# Tuning a helical minibinder against a YdhG-like protein

The target is a YdhG-like domain-containing protein from Leucobacter soli: MASKQPAMSPSDIPVDEVLDRATGPRRAEAEELLALHREVSGAAPVVWAGRIIGFGEYEYRYESGHGGRAPLLAFAPGPTRHTIYLSNDFSERWPDLMAALGRHRASKVCLYLTRLTGIDRDALRALLERSLADTLEEWG

The starting binder is a 76-residue miniprotein: QISLEELEEILEDAAEAIEEAFEKAMDKIVEKAAGGNKEEKKKLRRRNRPILMAFMSFIDQIMYRFSKLYKEYLNQ

Backbone model:
Amino acid sequence: MASKQPAMSPSDIPVDEVLDRATGPRRAEAEELLALHREVSGAAPVVWAGRIIGFGEYEYRYESGHGGRAPLLAFAPGPTRHTIYLSNDFSERWPDLMAALGRHRASKVCLYLTRLTGIDRDALRALLERSLADTLEEWG
Amino acid sequence: QISLEELEEILEDAAEAIEEAFEKAMDKIVEKAAGGNKEEKKKLRRRNRPILMAFMSFIDQIMYRFSKLYKEYLNQ
């Protein structure tokens, strides 16, 4: 049977199972990230795609007719780093926030933090707020 | 013989490299579709996030399953 499951869907997987992928000092950091995302979004955490902790939901649809659902904010704790999903090109769009943030790596949609030590929490919150607003404007 | 921690670091670095390569491929597709129009390019790029996240979730699931298998191996 071919399942037509979208690549990203919400699930009943316990959030604690996903948080437990963070080891050592990152486990407490994952709790902090969860609280921050909950506070910014106003939404309860839901596990998406087996390892992503998402907050809120939007529907997307392309002109081809293909589409699906995705979380408005999301992060994924891990054993070596935290992955935070942000708006496309966030590092180019908000360079002052990136400069204030602290040690990180960035792709077009992922912010990677090995630790929260030395991370400017106000800058991180601002990035989440900007990304949330941006996503709602595009898809909301 | 590598530790579980070393494997997980390698896999996460690999996932980042794969995502970067996929992003570059998507940029080439967007550039071609936009036909040199900068505003159309921006529009198409802003709409890529669901696709990039979906791809990332698939890669992450593969790497998680591989890490679990290796952890079981180390418990032998």
């Amino acid at each position: 049977m071919a399942s037509k499951q979208p690549a990203m869907s919400p699930s009943d997987i316990p959030v604690d199972e996903v948080l437990d992928r963070a080891t050592g000092p990152r486990r407490a950091e994952a709790e902090e990230l969860l609280a921050l995302h909950r506070e910014v979004s106003g939404a309860a955490p839901v596990v998406w795609a087996g390892r992503i902790i998402g907050f809120g939901e939007y529907e997307y649809r392309y002109e081809s007719g293909h589409g699906g659902r995705a979380p408005l904010l999301a992060f994924a704790p891990g054993p070596t780093r935290h992955t935070i999903y942000l708006s496309n090109d966030f590092s180019e769009r908000w360079p002052d926030l990136m400069a204030a943030l602290g040690r990180h790596r960035a792709s077009k949609v992922c912010l990677y933090l090995t630790r929260l030590t030395g991370i400017d929490r106000d800058a991180l919150r601002a990035l989440l707020e900007r990304s949330l607003a941006d996503t709602l404007e595009e898809w909301g | 013989q590598i530790s579980l921690e070393e494997l997980e670091e390698i896999l996460e670095d690999a996932a980042e490299a794969i995502e970067e390569a996929f992003e570059k491929a998507m940029d080439k597709i967007v550039e071609k579709a936009a036909g040199g129009n900068k505003e159309e390019k921006k529009k198409l790029r802003r709409r890529n996030r669901p696709i990039l996240m979906a791809f990332m979730s698939f890669i992450d699931q593969i790497m998680y399953r591989f890490s679990k298998l290796y952890k079981e191996y180390l418990n032998q």

The binder meets the target with two helices. Helix 1 lays acidic side chains along a basic stretch that includes target R81, R105 and K108. Helix 2 brings arginines to target D89, D134 and E138, then runs past target Y58, Y60, Y62 and W139 toward target R51.

Every structure and outcome here is computed, and none of these binders has been made or measured. Each design applies one or two swaps to the best binder so far, the incumbent, and is compared with it.

## Design 1: E12R/P50Y

What happens with an arginine in helix 1 and a tyrosine in helix 2?

Prediction: computed binding goes down. Binder E12 forms a salt bridge with target R81 and hydrogen-bonds to target T80. Arginine gives up both and sets one positive charge beside another. Meanwhile, the tyrosine at 50 reaches target Y60 and Y62 but loses proline's contact with Y58 and W139. Either swap could be responsible.

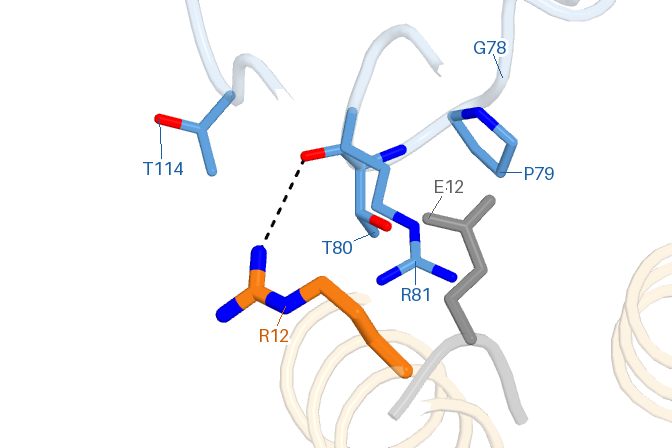
E12R beside target T80 and R81, with the old side chain in gray, the new one in orange and target residues in blue. Throughout, dashed lines are the polar contacts of just the one model drawn; the text counts only contacts that most of the models share.

## Design 2: P50D

Can aspartate stand in for the helix 2 proline?

Prediction: affinity, as modelled, falls. Binder P50 nestles among target Y58, Y60 and W139. Aspartate gains a hydrogen bond to Y58 but leaves W139, and binder R47 loses its salt bridge to target E138. A charged group is probably a poor substitute for a nonpolar ring in this aromatic cluster.

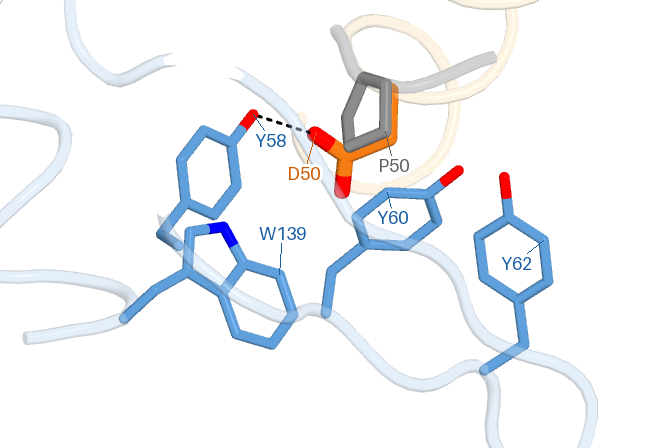
P50D among target Y58, Y60, Y62 and W139.

## Design 3: D13Y

How does an aromatic ring fare at position 13 of helix 1?

Prediction: computed binding is about the same. Neither aspartate nor tyrosine makes lasting contact with the target here, which may be why such a different side chain matters so little. The starting binder stays the incumbent.

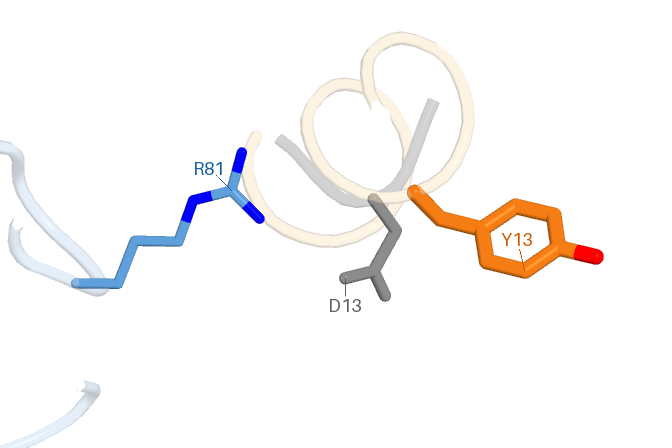
D13Y with target R81.

## Design 4: R49L

What if a helix 2 arginine becomes leucine?

Prediction: there is no real change in predicted affinity. Leucine drops binder R49's hydrogen bonds to target N88 and T135 but still rests against target L86 and V109. That suggests the body of this side chain matters more than its charged tip. The swap is not kept.

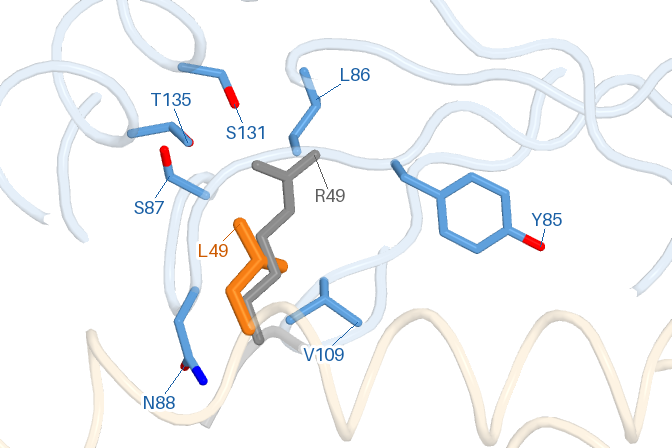
R49L near target L86, N88, V109 and T135.

## Design 5: A54P/Q61S

What do a proline and a serine do further along helix 2?

Prediction: computed binding holds steady. Proline leans on target M8, which alanine only grazes. Serine loses binder Q61's hydrogen bond to the target A49 backbone and scarcely reaches target R21 and R51. The effects may cancel or may both be small, and neither swap is carried forward.

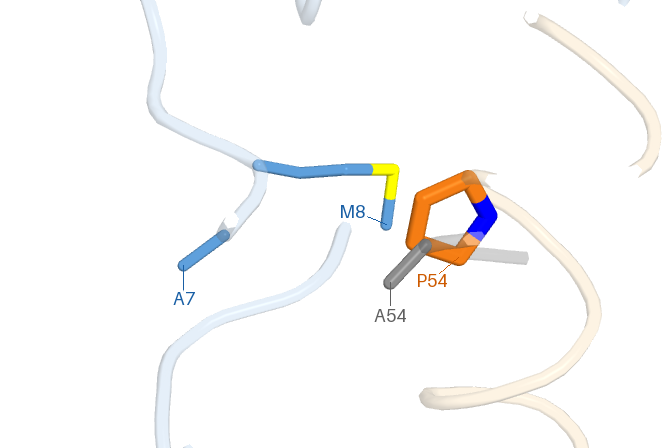
A54P next to target A7 and M8.

## Design 6: Q61Y

How does tyrosine do at position 61?

Prediction: computed binding goes up. The binder trades glutamine's hydrogen bond to target A49 for a ring lying against target R21 and R51. Aromatic faces pair well with arginine's flat, charged end, a plausible source of the gain. The binder with Q61Y becomes the incumbent.

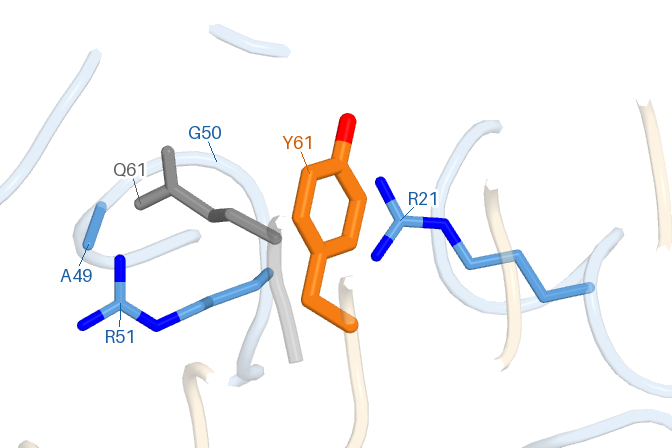
Q61Y with target R21, A49, G50 and R51.

## Design 7: E20K/R49G

What follows from a charge reversal in helix 1 and a glycine in helix 2?

Prediction: predicted affinity falls. Binder position 20 has no regular target partner before or after. In this incumbent, binder R49 hydrogen-bonds to the backbone of target Y85 and L86 and presses against L86 and V109, while glycine only brushes N88 and V109. That makes R49G the likelier cause, though the pair cannot settle it.

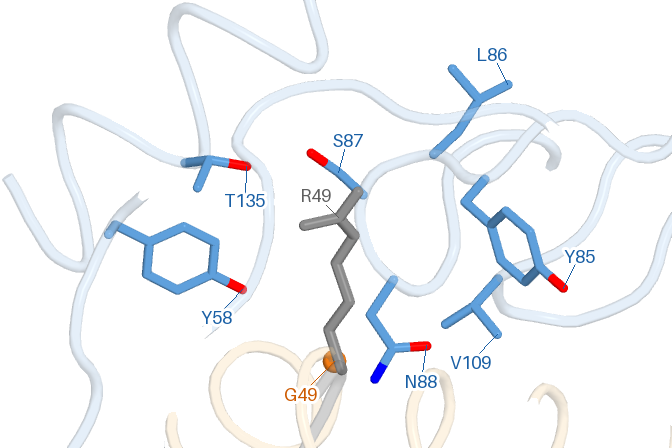
R49G near target Y85, L86, N88 and V109.

## Design 8: E23R

Can position 23 of helix 1 go from acid to base?

Prediction: computed binding goes down sharply. Binder E23 hydrogen-bonds to target S107 and the backbone of target K108. Arginine still touches K108 but makes neither bond. This loop appears to need a hydrogen-bond acceptor, and arginine offers donors along with a charge that repels lysine.

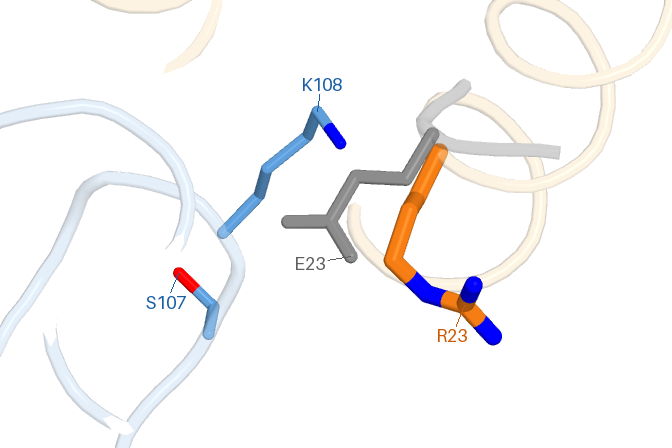
E23R beside target S107 and K108.

## Design 9: R49G

What does glycine at 49 do on its own?

Prediction: predicted affinity falls steeply. The binder again loses its hydrogen bonds to target Y85 and L86 and most of its contact with V109. Since leucine is tolerated in the starting binder, lost bulk is a better explanation than lost charge, and glycine may also loosen the helix. The contacts do not explain why the fall is milder alongside E20K.

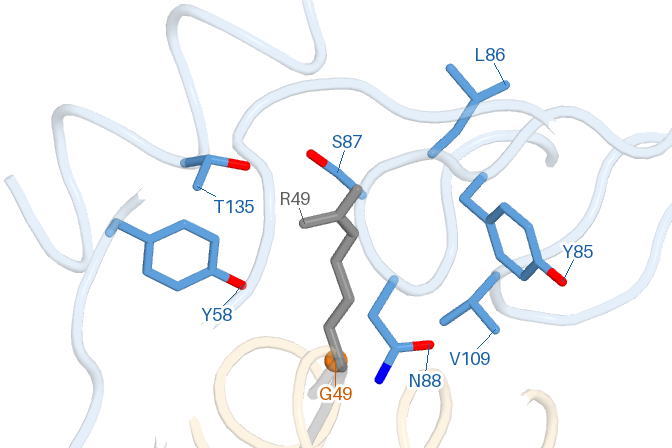
R49G with target Y85, L86, S87, N88 and V109.

## Design 10: F58W

What comes of a larger aromatic at position 58 of helix 2?

Prediction: computed binding goes down. Binder F58 lies against target R51, whereas tryptophan sits against target A49 and G50. The backbone hydrogen bond from binder A54 to target R51 also disappears. The bigger ring seems to give up a useful arginine partner for a less rewarding surface.

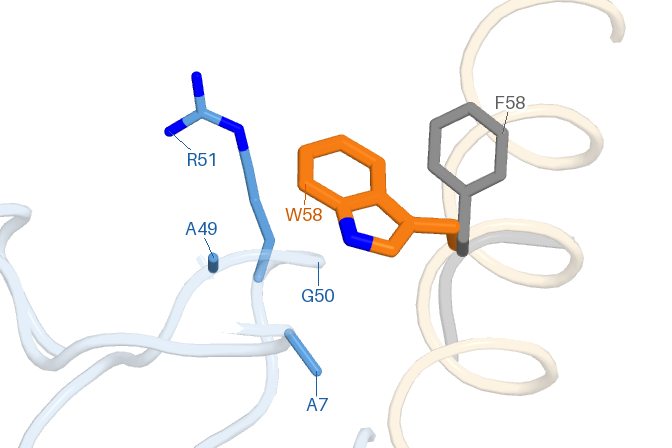
F58W near target A49, G50 and R51.

## Design 11: R47G/P50K

How do glycine and lysine fare a turn apart in helix 2?

Prediction: a large fall in predicted affinity. Glycine removes binder R47's salt bridge to target E138 and its contact with target W139. Lysine at 50 keeps target Y60 but loses Y58, and the binder settles into a different position. Both swaps weaken contact with the aromatic cluster, so their shares cannot be separated.

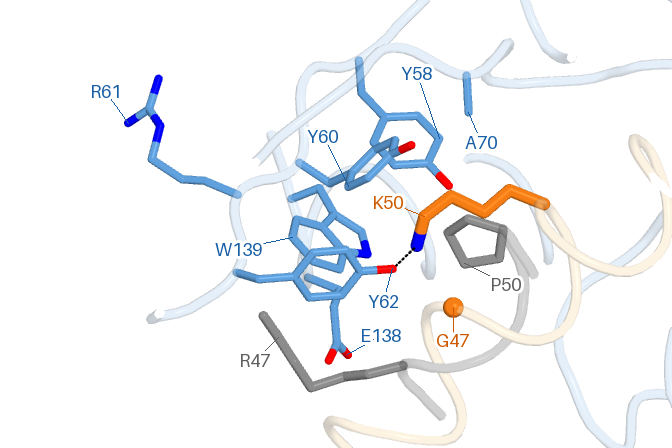
R47G/P50K with target Y58, Y60, Y62, E138 and W139.

## Design 12: E8K/R45Q

What if helix 1 gains a positive charge and helix 2 loses one?

Prediction: computed binding goes down a long way. Binder E8 touches target T80, while lysine only skims target P79. Glutamine at 45 keeps the backbone hydrogen bond to target N88 and ends a repulsion with K108, but forfeits the salt bridge to D89. That loss could be to blame, as could adding lysine near a basic surface.

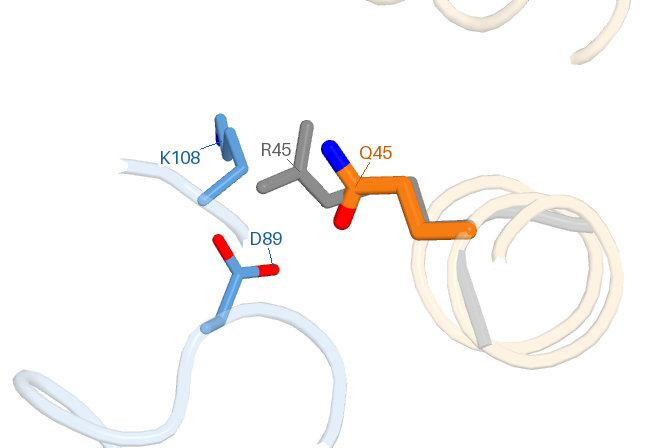
R45Q near target D89 and K108.

## Design 13: D27E/S57M

What do a longer acid in helix 1 and a methionine in helix 2 bring?

Prediction: predicted affinity rises strongly. Binder E27 keeps aspartate's salt bridge to target K108 and also lies along that side chain. Binder S57 hydrogen-bonds to target R51 and touches Y85, whereas methionine reaches a nonpolar patch of target M8, W48 and A49.

The binder also reseats itself, and its E8 now forms salt bridges with target R21 and R51. Added nonpolar contact and better charge pairing may both help, but neither swap is tested alone. Both join Q61Y in the new incumbent.

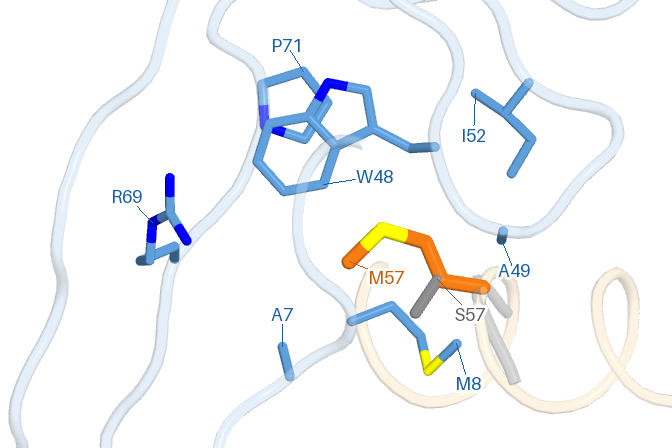
S57M with target M8, W48, A49 and I52, the old binder overlaid on the new pose.

## Design 14: P50G

How does the smallest residue do at position 50?

Prediction: computed binding goes down. Glycine makes only glancing contact with target Y58, Y60 and W139, where proline fits closely. It brings neither charge nor bulk, so the loss probably reflects the missing ring, both its surface and its rigidity.

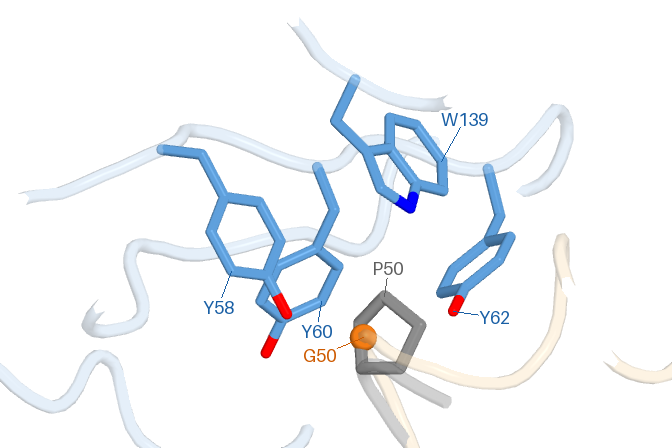
P50G among target Y58, Y60, Y62 and W139.

## Design 15: R49H

Can histidine take over at position 49?

Prediction: predicted affinity is essentially unchanged. Like arginine in this incumbent, histidine hydrogen-bonds to the target L86 backbone and contacts target S87, N88 and V109. This fits a position that needs a substantial side chain but no fixed charge. The incumbent keeps R49.

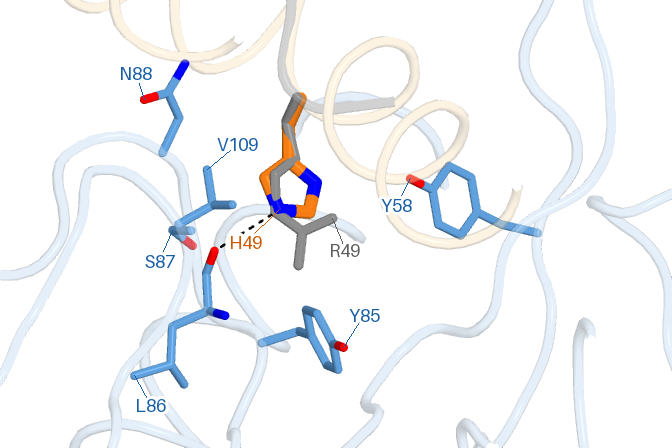
R49H beside target L86, S87, N88 and V109.

## Design 16: E12D/A54R

What happens with a shorter acid at 12 and an arginine at 54?

Prediction: computed binding stays level. Binder D12 gives up glutamate's bonds to target T80 and its salt bridge to R81, pairing with target R21 and R51 instead, while binder E8 loses R51. Binder R54 goes well beyond alanine's light touch on target Y60, adding hydrogen bonds to the backbone of target M8 and R69. Gains and losses may offset each other, and neither swap is kept.

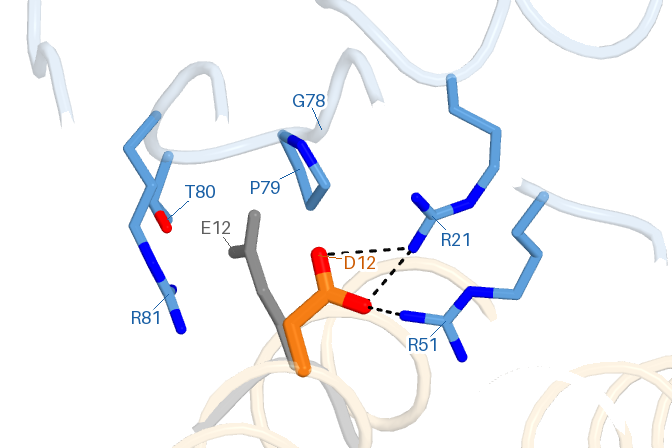
E12D with target R21, R51, T80 and R81.

## Design 17: E8D/M26I

How do two conservative swaps in helix 1 fare?

Prediction: predicted affinity hardly moves. The shorter binder D8 keeps the salt bridge to target R51 but no longer reaches R21. Binder position 26 stays clear of the target as either methionine or isoleucine. The incumbent stands.

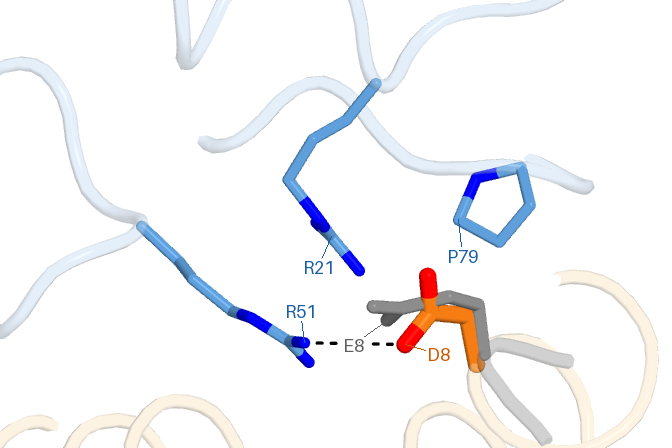
E8D near target R21, R51 and P79.

## The resulting binder

Design 13 is the best overall. It carries D27E/S57M/Q61Y, has a confidently modelled interface, and is predicted to bind far better than the starting binder.

Its sequence is: QISLEELEEILEDAAEAIEEAFEKAMEKIVEKAAGGNKEEKKKLRRRNRPILMAFMMFIDYIMYRFSKLYKEYLNQ

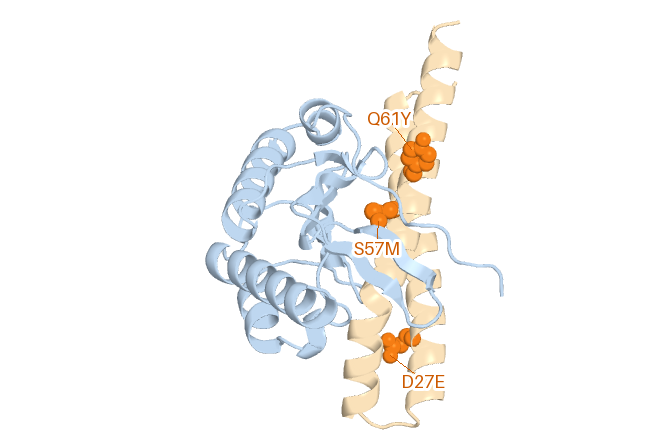
The final complex, with the target in pale blue, the binder in pale orange and the side chains that differ from the start as orange spheres.

## What this target wants

On helix 1, the predictions favor acids facing the target's basic residues. The clearest case is binder E23, which accepts hydrogen bonds from the target S107 to V109 loop. Binder E8, E12, E16 and E27 pair with target R21, R51, R81, R105 and K108. Aspartate is tolerated at 8 and 12, though each is tested only alongside another swap.

On helix 2, they favor proline at 50 against target Y58, Y60 and W139, and a sizeable side chain at 49, where arginine, leucine and histidine all serve. Binder R45, R46 and R47 complement the target's acidic residues, although none is changed alone. Further along, the favored set is methionine at 57 against target M8 and W48, phenylalanine at 58 and tyrosine at 61. That tyrosine first meets target R21 and R51, but rests on target A49 in the final complex.

The predictions argue against arginine at 23, glycine at 49, tryptophan at 58 and replacing P50. On the weaker evidence of paired swaps, they also discourage positive charges at 8 and 12 and removing the arginines at 45 and 47.